The binder covers a surface on the target made mostly of helices, with one loop at its edge. Exposed nonpolar side chains form greasy patches there, and around them lie lysines, a glutamate and several small polar residues. The target is ATP synthase subunit delta from Bdellovibrionales, and the sequence shown may be one domain of it. The binder is a minibinder of 68 residues.

Target sequence: MKKTKLAQTYSKAYYSLAMEQACIKEVLKDCNNLLALFEKEPSFLLFFDNQVSSIKKQKQALQVVLDKFSFHTVTKNFLSLLLENKRFFLIKNIISLLFLLQNEHNKILKGSVISVASLSDLEKKQLETALVDQFKANVTLEYKQDPSLAEGFIVRIAGHTLNTSFNNKIDNLNKHIKRNLSF

Starting design: SRREVRRRIREAARLIRRVKNPRGRRFLSSILRRIIRSLSSESSETLLIRLMILLILVEVYLNDDDDD

Backbone model:
């Protein structure tokens, strides 16, 4: 519980730094390589326990391994920070949460919007923002007009269908969508 | 290769004997024993990675025998 919250804080910071430095792909590769090293030789992870070795030896070993396996600078700096803060024991949890953050970021939902009249650019943006907030994912919407609809506005996304009531005005659309998507 | 694995094992054994810190020597020896027990079950590539990690740790102990 407390350990998980602390690992979340570190993983979010690491993810933000990797995105800011445009190196998330390299960071994820480094994390896979580090987990593989821990799997092949579990005593390597155990070595970073204060009961097994001094902080001085831990810093030396970490530096040599990170240089030997050509880890990215952002990864090197982050692991050094964990070690200095005596938080290296969280490393597996941090990596697991980092992959979850990347999976959520890459989530893309496709949907369609069918309306009697064309939506303005502002209305499209408001709709997309509301759907991103509701589904916690990026959305890609295909907009179509169908003047034969008895209802003015239909959204279909992720298995949900939202209809506006008969004779809806564009200004009321955002309120209707938010009420229907709030579940 | 298996020949390279056996050479690295002999090198590690020789260097571990030079580690003055008794806790460090015991820890490093236990890693080497586990690697030797795995000779028949693990690929040469995996064994060489394990030995590379062991040799890095041995060198760290040889350079700084005073801290435990």
């Amino acid at each position: 519980m407390k350990k998980t919250k602390l690992a979340q804080t570190y993983s979010k910071a690491y993810y933000s730094l990797a995105m800011e430095q445009a190196c998330i792909k390299e960071v994820l590769k480094d994390c896979n390589n580090l987990l593989a090293l821990f799997e092949k030789e579990p005593s390597f992870l155990l070595f970073f326990d204060n009961q097994v070795s001094s902080i001085k030896k831990q810093k030396q070993a970490l530096q040599v391994v990170l240089d030997k396996f050509s880890f990215h600078t952002v990864t090197k700096n982050f692991l050094s920070l964990l070690l200095e803060n005596k938080r290296f024991f969280l490393i597996k949890n941090i990596i697991s949460l980092l992959f979850l953050l990347q999976n959520e970021h890459n989530k893309i939902l496709k949907g369609s919007v069918i309306s009697v009249a064309s939506l303005s650019d502002l209305e499209k943006k408001q709709l997309e923002t509301a759907l991103v907030d509701q589904f916690k994912a990026n959305v890609t919407l295909e907009y179509k007009q169908d003047p034969s609809l008895a209802e003015g506005f239909i959204v279909r996304i992720a298995g949900h269908t939202l209809n506006t009531s008969f004779n809806n005005k564009i200004d009321n659309l955002n309120k209707h969508i938010k009420r229907n998507l709030s579940f | 290769s298996r020949r390279e694995v056996r050479r690295r094992i002999r090198e590690a054994a020789r260097l571990i004997r030079r580690v003055k810190n008794p806790r460090g020597r015991r820890f490093l020896s236990s890693i080497l024993r586990r690697i030797i027990r795995s000779l028949s079950s693990e690929s040469s590539e995996t064994l060489l990675i394990r030995l590379m990690i062991l040799l890095i740790l041995v060198e760290v102990y040889l350079n700084d025998d005073d801290d435990d």

Two binder helices do most of the work. From helix 2, Phe27 packs on the target's Ser43, Phe47 and Val52, Ile31 packs on Ser43, and Arg34 hydrogen-bonds to Ser43. From helix 3, Ile53, Ile56, Leu57, Val60 and Tyr61 lie along the target's nonpolar side chains, while Arg50 forms a salt bridge with the target's Glu41. The loop after helix 3 brings acidic residues to the target's Lys56 and Lys57.

The effects on binding described here are plausible, but they and the structures alike are computed, not measured.

The starting design is the first current lead. Each candidate modifies whichever design leads at that point.

**Candidate 1: Ile56 to Thr**

This candidate carries one replacement in helix 3, Ile56 to Thr. Scored against the current lead, its predicted binding is judged worse. Ile56 packs on the target's Val64 and Val65. Thr56 still touches both and adds a hydrogen bond to the target's Lys68. A likely reason for the loss is that threonine offers less nonpolar surface to two valines, which the new hydrogen bond does not repay. The lead stays as it was.

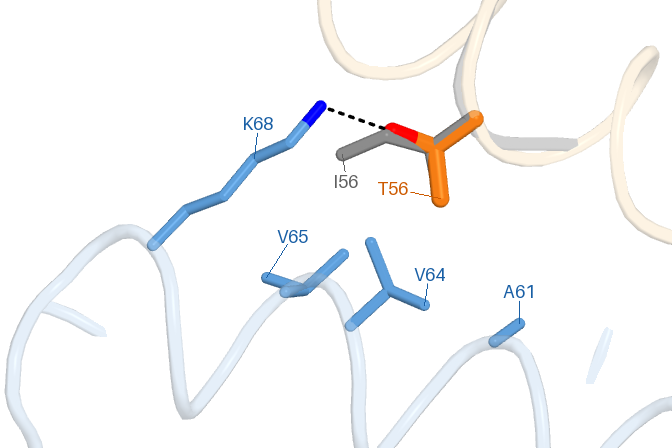
Ile56 to Thr beside the target's Ala61, Val64, Val65 and Lys68, with the old side chain in gray, the new one in orange and the target's residues in blue. Only one of the repeated predictions is pictured each time, with dashes for its possible hydrogen bonds; only those that persist from model to model count as bonds in the text.

**Candidate 2: Val60 to Tyr**

Val60, also in helix 3, is replaced by Tyr. The candidate's grip on the target is predicted to loosen greatly. Val60 packs on the target's Lys57, Gln60 and Ala61. With Tyr60 the model no longer places the binder with confidence, so there are no new contacts to read. Tyrosine is much larger than valine, and the space here may be too small for it. The replacement is dropped.

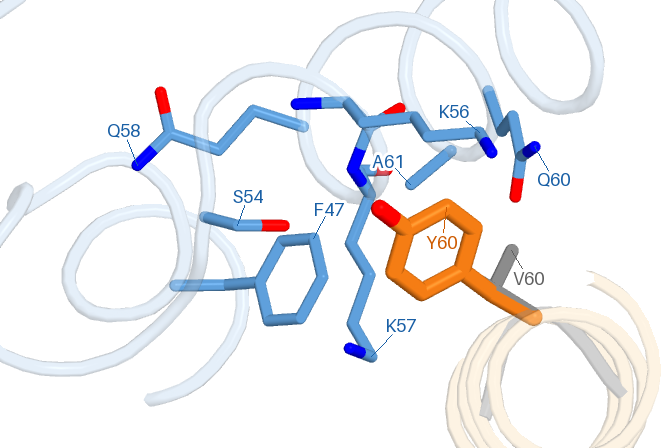
Val60 to Tyr, laid onto the earlier design's pose, with the target's Phe47, Ser54, Lys56, Lys57, Gln58, Gln60 and Ala61.

**Candidate 3: Ile53 to Phe with Tyr61 to Met**

Two helix 3 replacements arrive together, Ile53 to Phe and Tyr61 to Met. Judged against the current lead, the candidate's hold on the target is predicted to be looser. Phe53 keeps the contacts of Ile53 with the target's Leu37, Glu41 and Phe44, and adds Val65. Met61 gives up the target's Phe47 and Lys57, which Tyr61 covers, and packs on Ser53 instead. Elsewhere, Phe27 gains Leu46 and Ile56 gains Lys68. Losing an aromatic ring beside Phe47 may matter, but the pair cannot be separated. Neither replacement is kept.

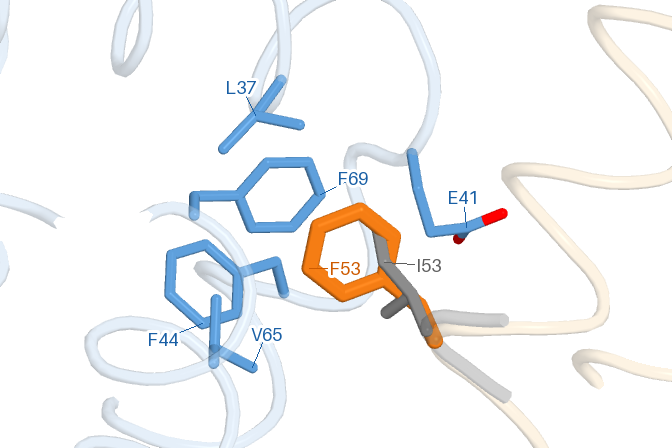
Ile53 to Phe with the target's Leu37, Glu41, Phe44, Val65 and Phe69.

**Candidate 4: Tyr61 to Trp**

Position 61 is changed again, this time alone, from Tyr to Trp. Set against the current lead, this candidate is predicted to be a stronger binder of the target. Trp61 keeps the packing of Tyr61 on the target's Phe47 and Lys57 and extends it to Val52. In the loop, the binder's Asp67 gains a hydrogen bond to the target's Ser54 and a salt bridge with Lys57. The larger aromatic side chain probably helps by covering more nonpolar surface. Trp61 is carried forward in the new lead.

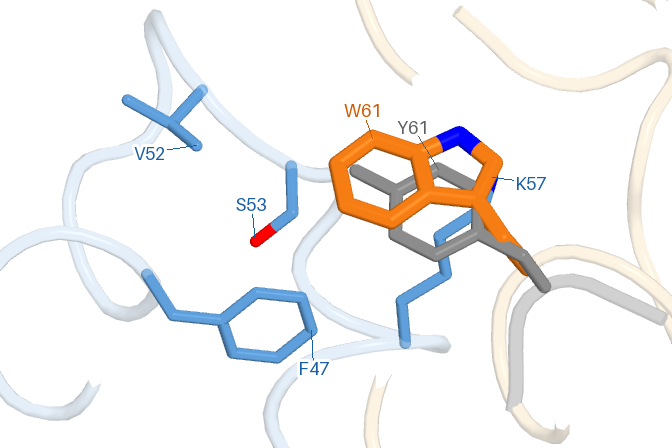
Tyr61 to Trp with the target's Phe47, Val52, Ser53 and Lys57.

**Candidate 5: Phe27 to Trp with Ile35 to Phe**

Here two helix 2 residues change, Phe27 to Trp and Ile35 to Phe. In terms of binding, the pair is predicted to be a large step backward from the current lead. Trp27 packs on the same target residues as Phe27: Ser43, Phe47 and Val52. Ile35 only grazes the target's Glu41, and Phe35 makes no lasting contact. Ile53 gains Leu37, while Asp67 trades its hydrogen bond to Ser54 for a salt bridge with Lys56. These contacts do not explain so large a loss, and the two replacements cannot be told apart. The lead is unchanged.

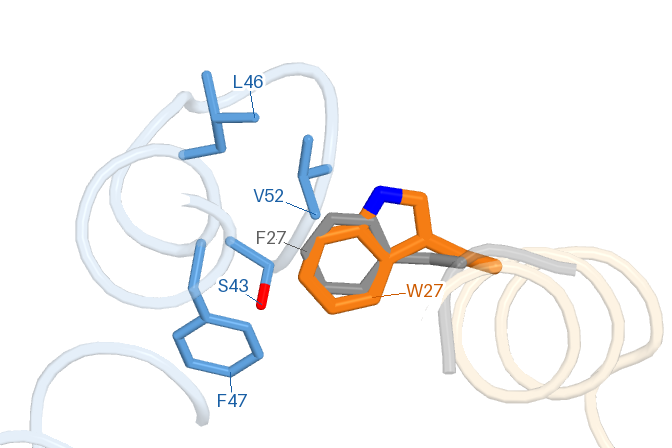
Phe27 to Trp with the target's Ser43, Leu46, Phe47 and Val52.

**Candidate 6: Phe27 to Leu with Ile49 to Val**

This candidate combines Phe27 to Leu in helix 2 with Ile49 to Val in helix 3. It is predicted to bind the target far less strongly than the current lead. Phe27 packs on the target's Ser43, Phe47 and Val52, and Ile49 packs on Lys40. With both replaced, the predicted placement is too uncertain to give contacts. Both new side chains are smaller, so lost nonpolar surface is a reasonable suspect, though neither can be blamed alone. Both are set aside.

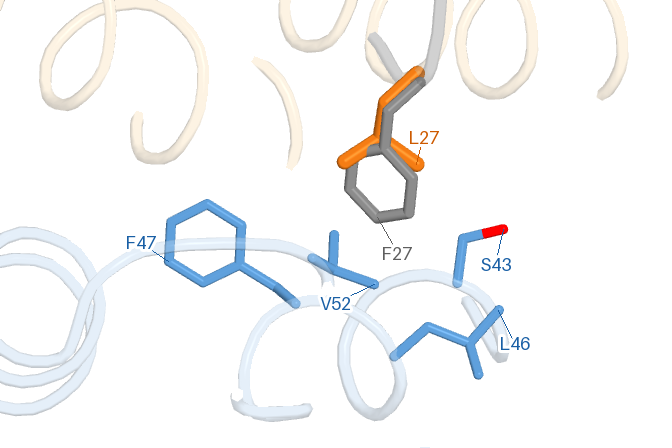
Phe27 to Leu with the target's Ser43, Leu46, Phe47 and Val52.

**Candidate 7: Val60 to Leu**

Val60 is replaced once more, now by Leu. Scored against the current lead, the candidate's predicted binding is judged far worse. Val60 packs on the target's Lys57, Gln60 and Ala61, and with Leu60 that arrangement is no longer predicted with confidence. Leucine is nonpolar like valine but larger, as tyrosine is, so limited room is the simplest inference for both. Val60 stays.

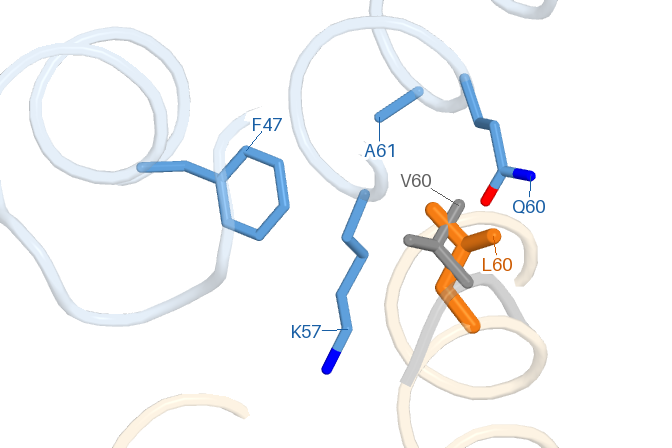
Val60 to Leu with the target's Phe47, Lys57, Gln60 and Ala61.

**Candidate 8: Met52 to Thr with Asp64 to Asn**

Met52 in helix 3 becomes Thr, and Asp64 in the following loop becomes Asn. The candidate's grip on the target is predicted to tighten. Thr52 packs on the target's Lys68 and Phe69, just as Met52 does. Asn64 keeps the contact with Lys56 and the hydrogen bond from the binder's backbone to Lys57, then adds packing on Lys57 and a hydrogen bond to Gln60. Ile53 gains Leu37 and Ile56 gains Lys68, while Trp61 loses Val52. The polar Asn64 seems well matched to Gln60, but the credit cannot be divided between the two replacements. Both are carried forward.

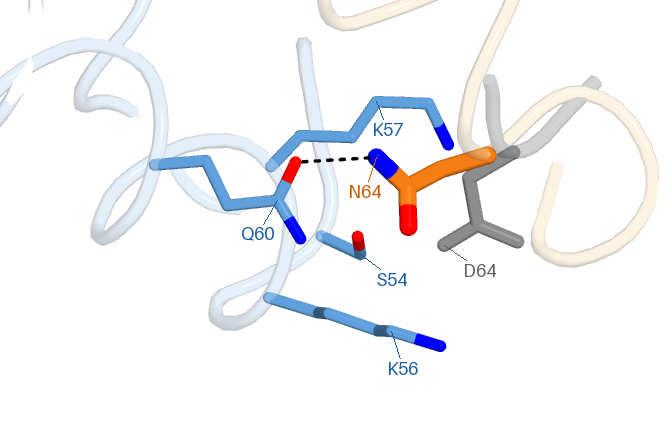
Asp64 to Asn with the target's Ser54, Lys56, Lys57 and Gln60.

**Candidate 9: Leu57 to Met**

Leu57, in helix 3, is replaced by Met. Judged against the current lead, this candidate's hold on the target is predicted to be looser. Both side chains pack on the target's Phe47. The losses appear elsewhere: Phe27 no longer packs on Phe47, Arg34 loses its hydrogen bond to Ser43, and Ile56 loses Lys68. Methionine is nonpolar too, but its different shape may disturb the neighboring packing. Leu57 is retained.

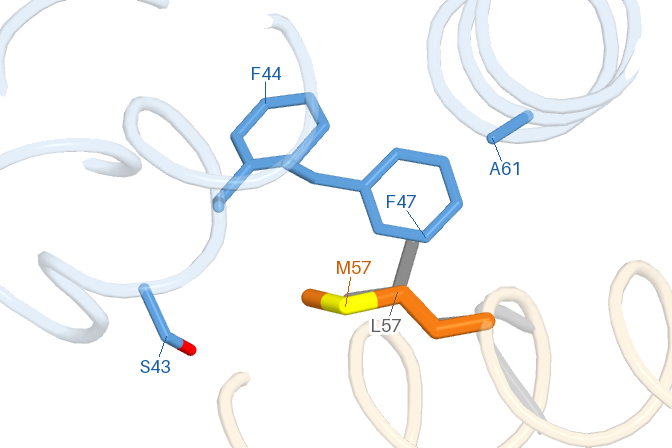
Leu57 to Met with the target's Ser43, Phe44, Phe47 and Ala61.

**Candidate 10: Ile49 to Leu with Leu57 to Lys**

Two helix 3 positions change together, Ile49 to Leu and Leu57 to Lys. Set against the current lead, the candidate is predicted to be a much weaker binder of the target. Ile49 packs on the target's Lys40 and Phe69, and Leu57 packs on Phe47. The model offers no dependable placement for the altered binder. A charged lysine facing Phe47 is a plausible cause, but the share due to Leu49 is unknown. The lead does not change.

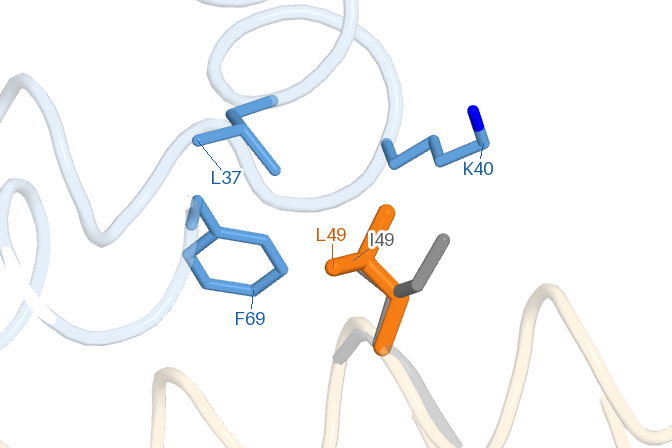
Ile49 to Leu, laid onto the earlier design's pose, with the target's Leu37, Lys40 and Phe69.

**Candidate 11: Phe27 to Tyr with Asn64 to Tyr**

Tyrosine is placed at two positions, Phe27 in helix 2 and Asn64 in the loop. In terms of binding, the pair is predicted to be a step backward from the current lead. Tyr27 still packs on the target's Phe47 and Val52, and its side chain hydrogen-bonds to the backbone of Ser43. Tyr64 packs on Lys56, Lys57 and Gln60 but loses the hydrogen bonds that position 64 makes to Lys57 and Gln60. Those lost bonds may contribute, though the effects of the two tyrosines are not separated. Phe27 and Asn64 remain.

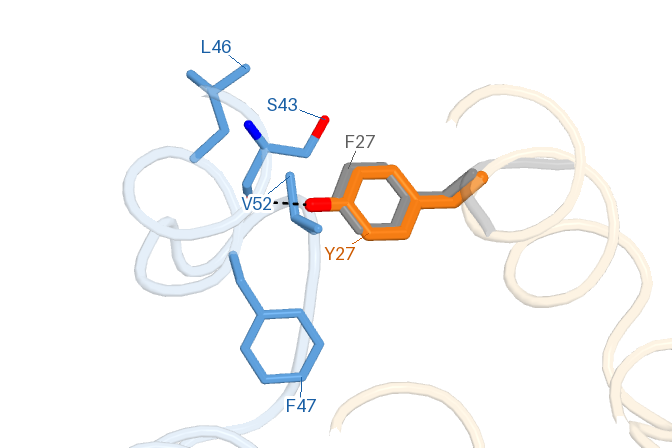
Phe27 to Tyr with the target's Ser43, Leu46, Phe47 and Val52.

**Candidate 12: Leu28 to Val with Ser30 to Gly**

Both replacements lie in helix 2, Leu28 to Val and Ser30 to Gly. The candidate is predicted to bind the target more strongly than the current lead. Neither position makes a lasting contact with the target, before or after. Elsewhere, Arg50 gains packing on the target's Glu41 and Trp61 regains Val52, while Ile56 loses Lys68. These small shifts do not explain the gain, nor can it be assigned to one replacement. Both become part of the new lead.

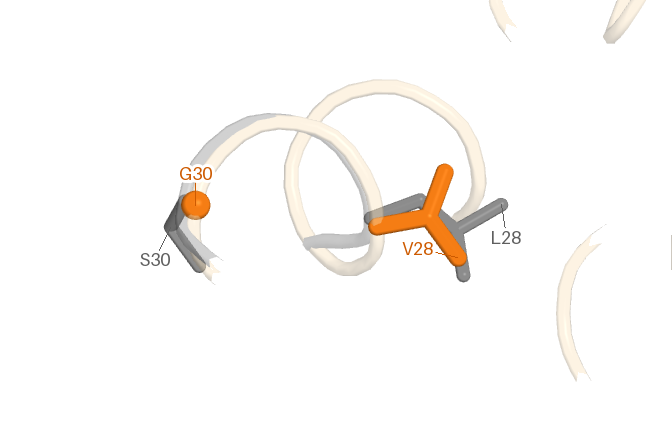
Leu28 to Val and Ser30 to Gly, with no target residue close enough to be drawn.

**Candidate 13: Asn64 to Arg**

Asn64, in the loop, is replaced by Arg. Scored against the current lead, the candidate's predicted binding is judged worse. Asn64 packs on the target's Lys57, bonds to it through the binder's backbone, and hydrogen-bonds to Gln60. Arg64 keeps none of these contacts. Ile31 gains packing on Glu41, while Arg50 loses it. Arginine's positive charge is probably unwelcome near Lys56 and Lys57. Asn64 is kept.

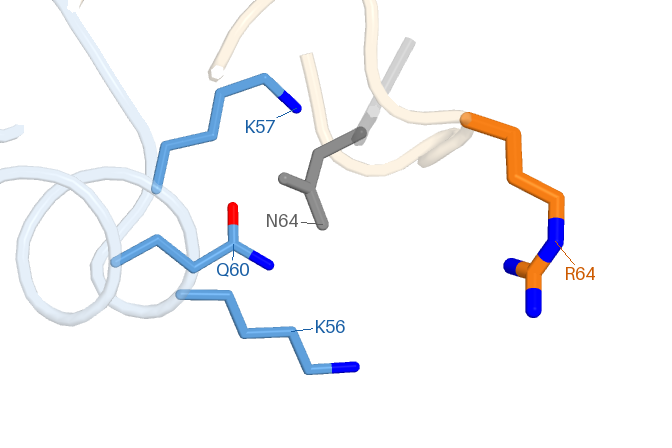
Asn64 to Arg with the target's Lys56, Lys57 and Gln60.

**Candidate 14: Arg23 to Lys**

Arg23, in helix 2, is replaced by Lys. The candidate's grip on the target is predicted neither to tighten nor to loosen appreciably. Arg23 only brushes the target's Gln51 and Val52, whereas the side chain of Lys23 hydrogen-bonds to the backbone of Gln51. Against that, Arg50 loses packing on Glu41 and Trp61 loses Val52. Both residues are positively charged, which may be why the exchange matters little. Arg23 remains in the lead.

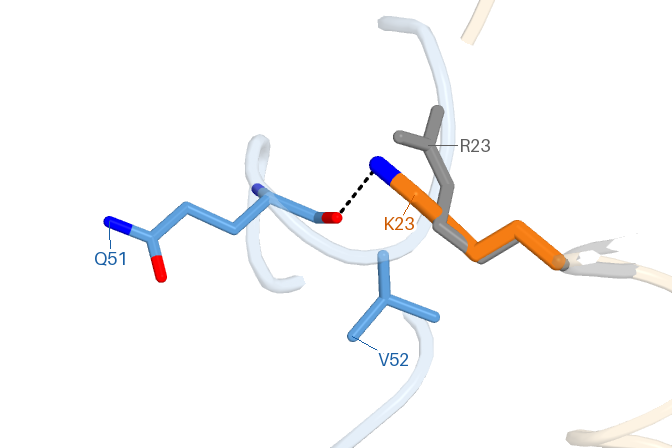
Arg23 to Lys with the target's Gln51 and Val52.

**Candidate 15: Phe27 to Glu**

Phe27 changes alone, to Glu. Judged against the current lead, the candidate's hold on the target is predicted to be far looser. Phe27 packs on the target's Ser43, Leu46, Phe47 and Val52. With Glu27 the binder is modelled in a different pose, where this residue packs on Leu6 and Tyr10, hydrogen-bonds to Tyr10 and Asn85, and forms a salt bridge with Arg87. A negative charge is poorly suited to the nonpolar patch that Phe27 fills, which may be why the original pose is lost. Phe27 stays.

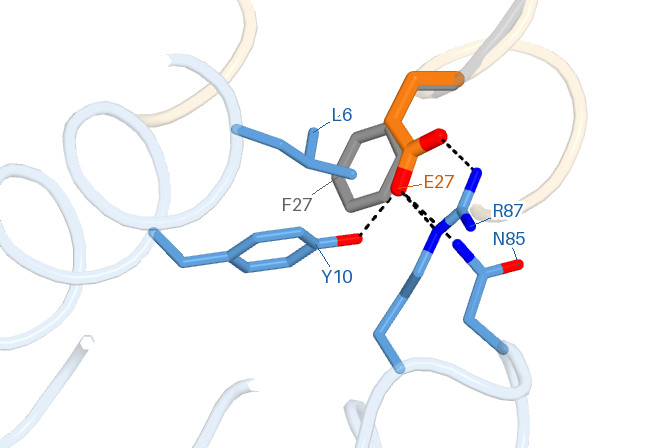
Phe27 to Glu, with the old binder laid onto the new pose, and the target's Leu6, Tyr10, Asn85 and Arg87.

**Candidate 16: Ile31 to Ser with Trp61 to Asp**

Ile31 in helix 2 becomes Ser, and Trp61 in helix 3 becomes Asp. Set against the current lead, the pair is predicted to be a far weaker binder of the target. Ser31 exchanges packing on the target's Ser43 for a hydrogen bond to it. Asp61 forms a salt bridge with Lys57 but abandons Phe47, Val52 and Ser53. Ile53, Ile56 and Leu57 each gain a contact, while Arg34 loses its bond to Ser43 and Asn64 its backbone bond to Lys57. Lost nonpolar surface probably outweighs the new polar contacts, although the two effects remain mixed. Neither replacement is adopted.

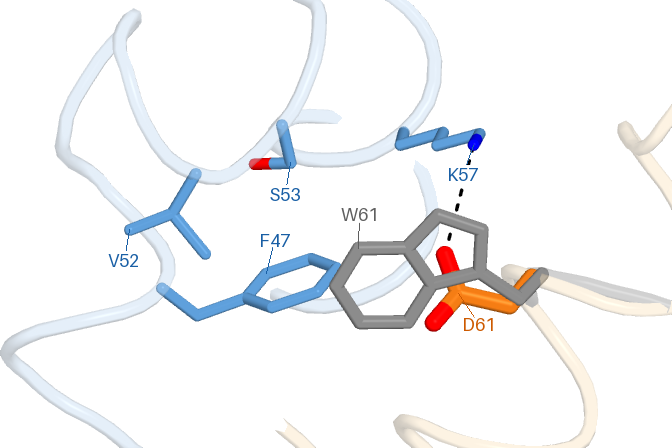
Trp61 to Asp with the target's Phe47, Val52, Ser53 and Lys57.

**The best design and what the target wants**

The best design is the lead formed by candidate 12. It carries Trp61, Thr52, Asn64, Val28 and Gly30, and is predicted to bind far better than the starting design, with a confidently modelled interface.

Final design: SRREVRRRIREAARLIRRVKNPRGRRFVSGILRRIIRSLSSESSETLLIRLTILLILVEVWLNNDDDD

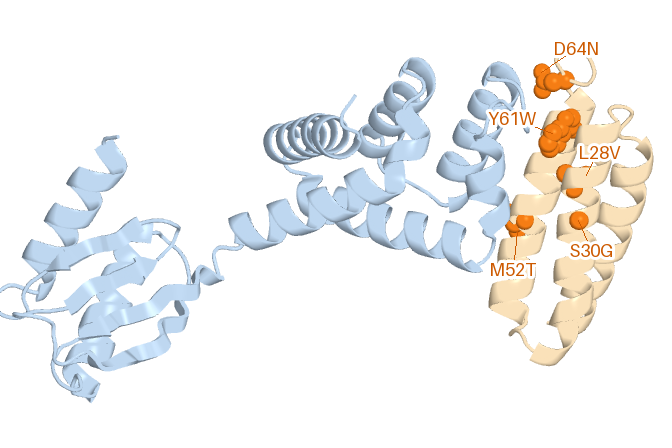
The whole final complex, with the target in pale blue, the binder in pale orange and the side chains that differ from the start as orange spheres.

This target wants a nonpolar core from the binder, ringed by well-placed polar contacts. For the patch around the target's Phe47 and Val52, the predictions favor phenylalanine at position 27 and a large aromatic at 61. Glutamate at 27 fails on its own; tryptophan, leucine and tyrosine there fail only in company, so the case against them is less certain. At 61, tryptophan beats tyrosine directly, while methionine and aspartate are tested only in pairs.

Along helix 3, position 60 favors compact valine over the larger leucine and tyrosine. Position 56 favors isoleucine over threonine against the target's two valines, and position 57 favors leucine over methionine. Isoleucine at 49 looks worth keeping, though its replacements were never tested alone.

At the edge, position 64 suits a small polar side chain that can reach Gln60. Arginine is disfavored there, and tyrosine perhaps so. Position 23 accepts either arginine or lysine. Arg50, which pairs with the target's Glu41, and Arg34, which bonds to Ser43, are untested but sensible to preserve.

The broader lesson is to avoid placing charge against the nonpolar patch, or bulk where space is short. A new hydrogen bond or salt bridge does not by itself promise a better predicted binder.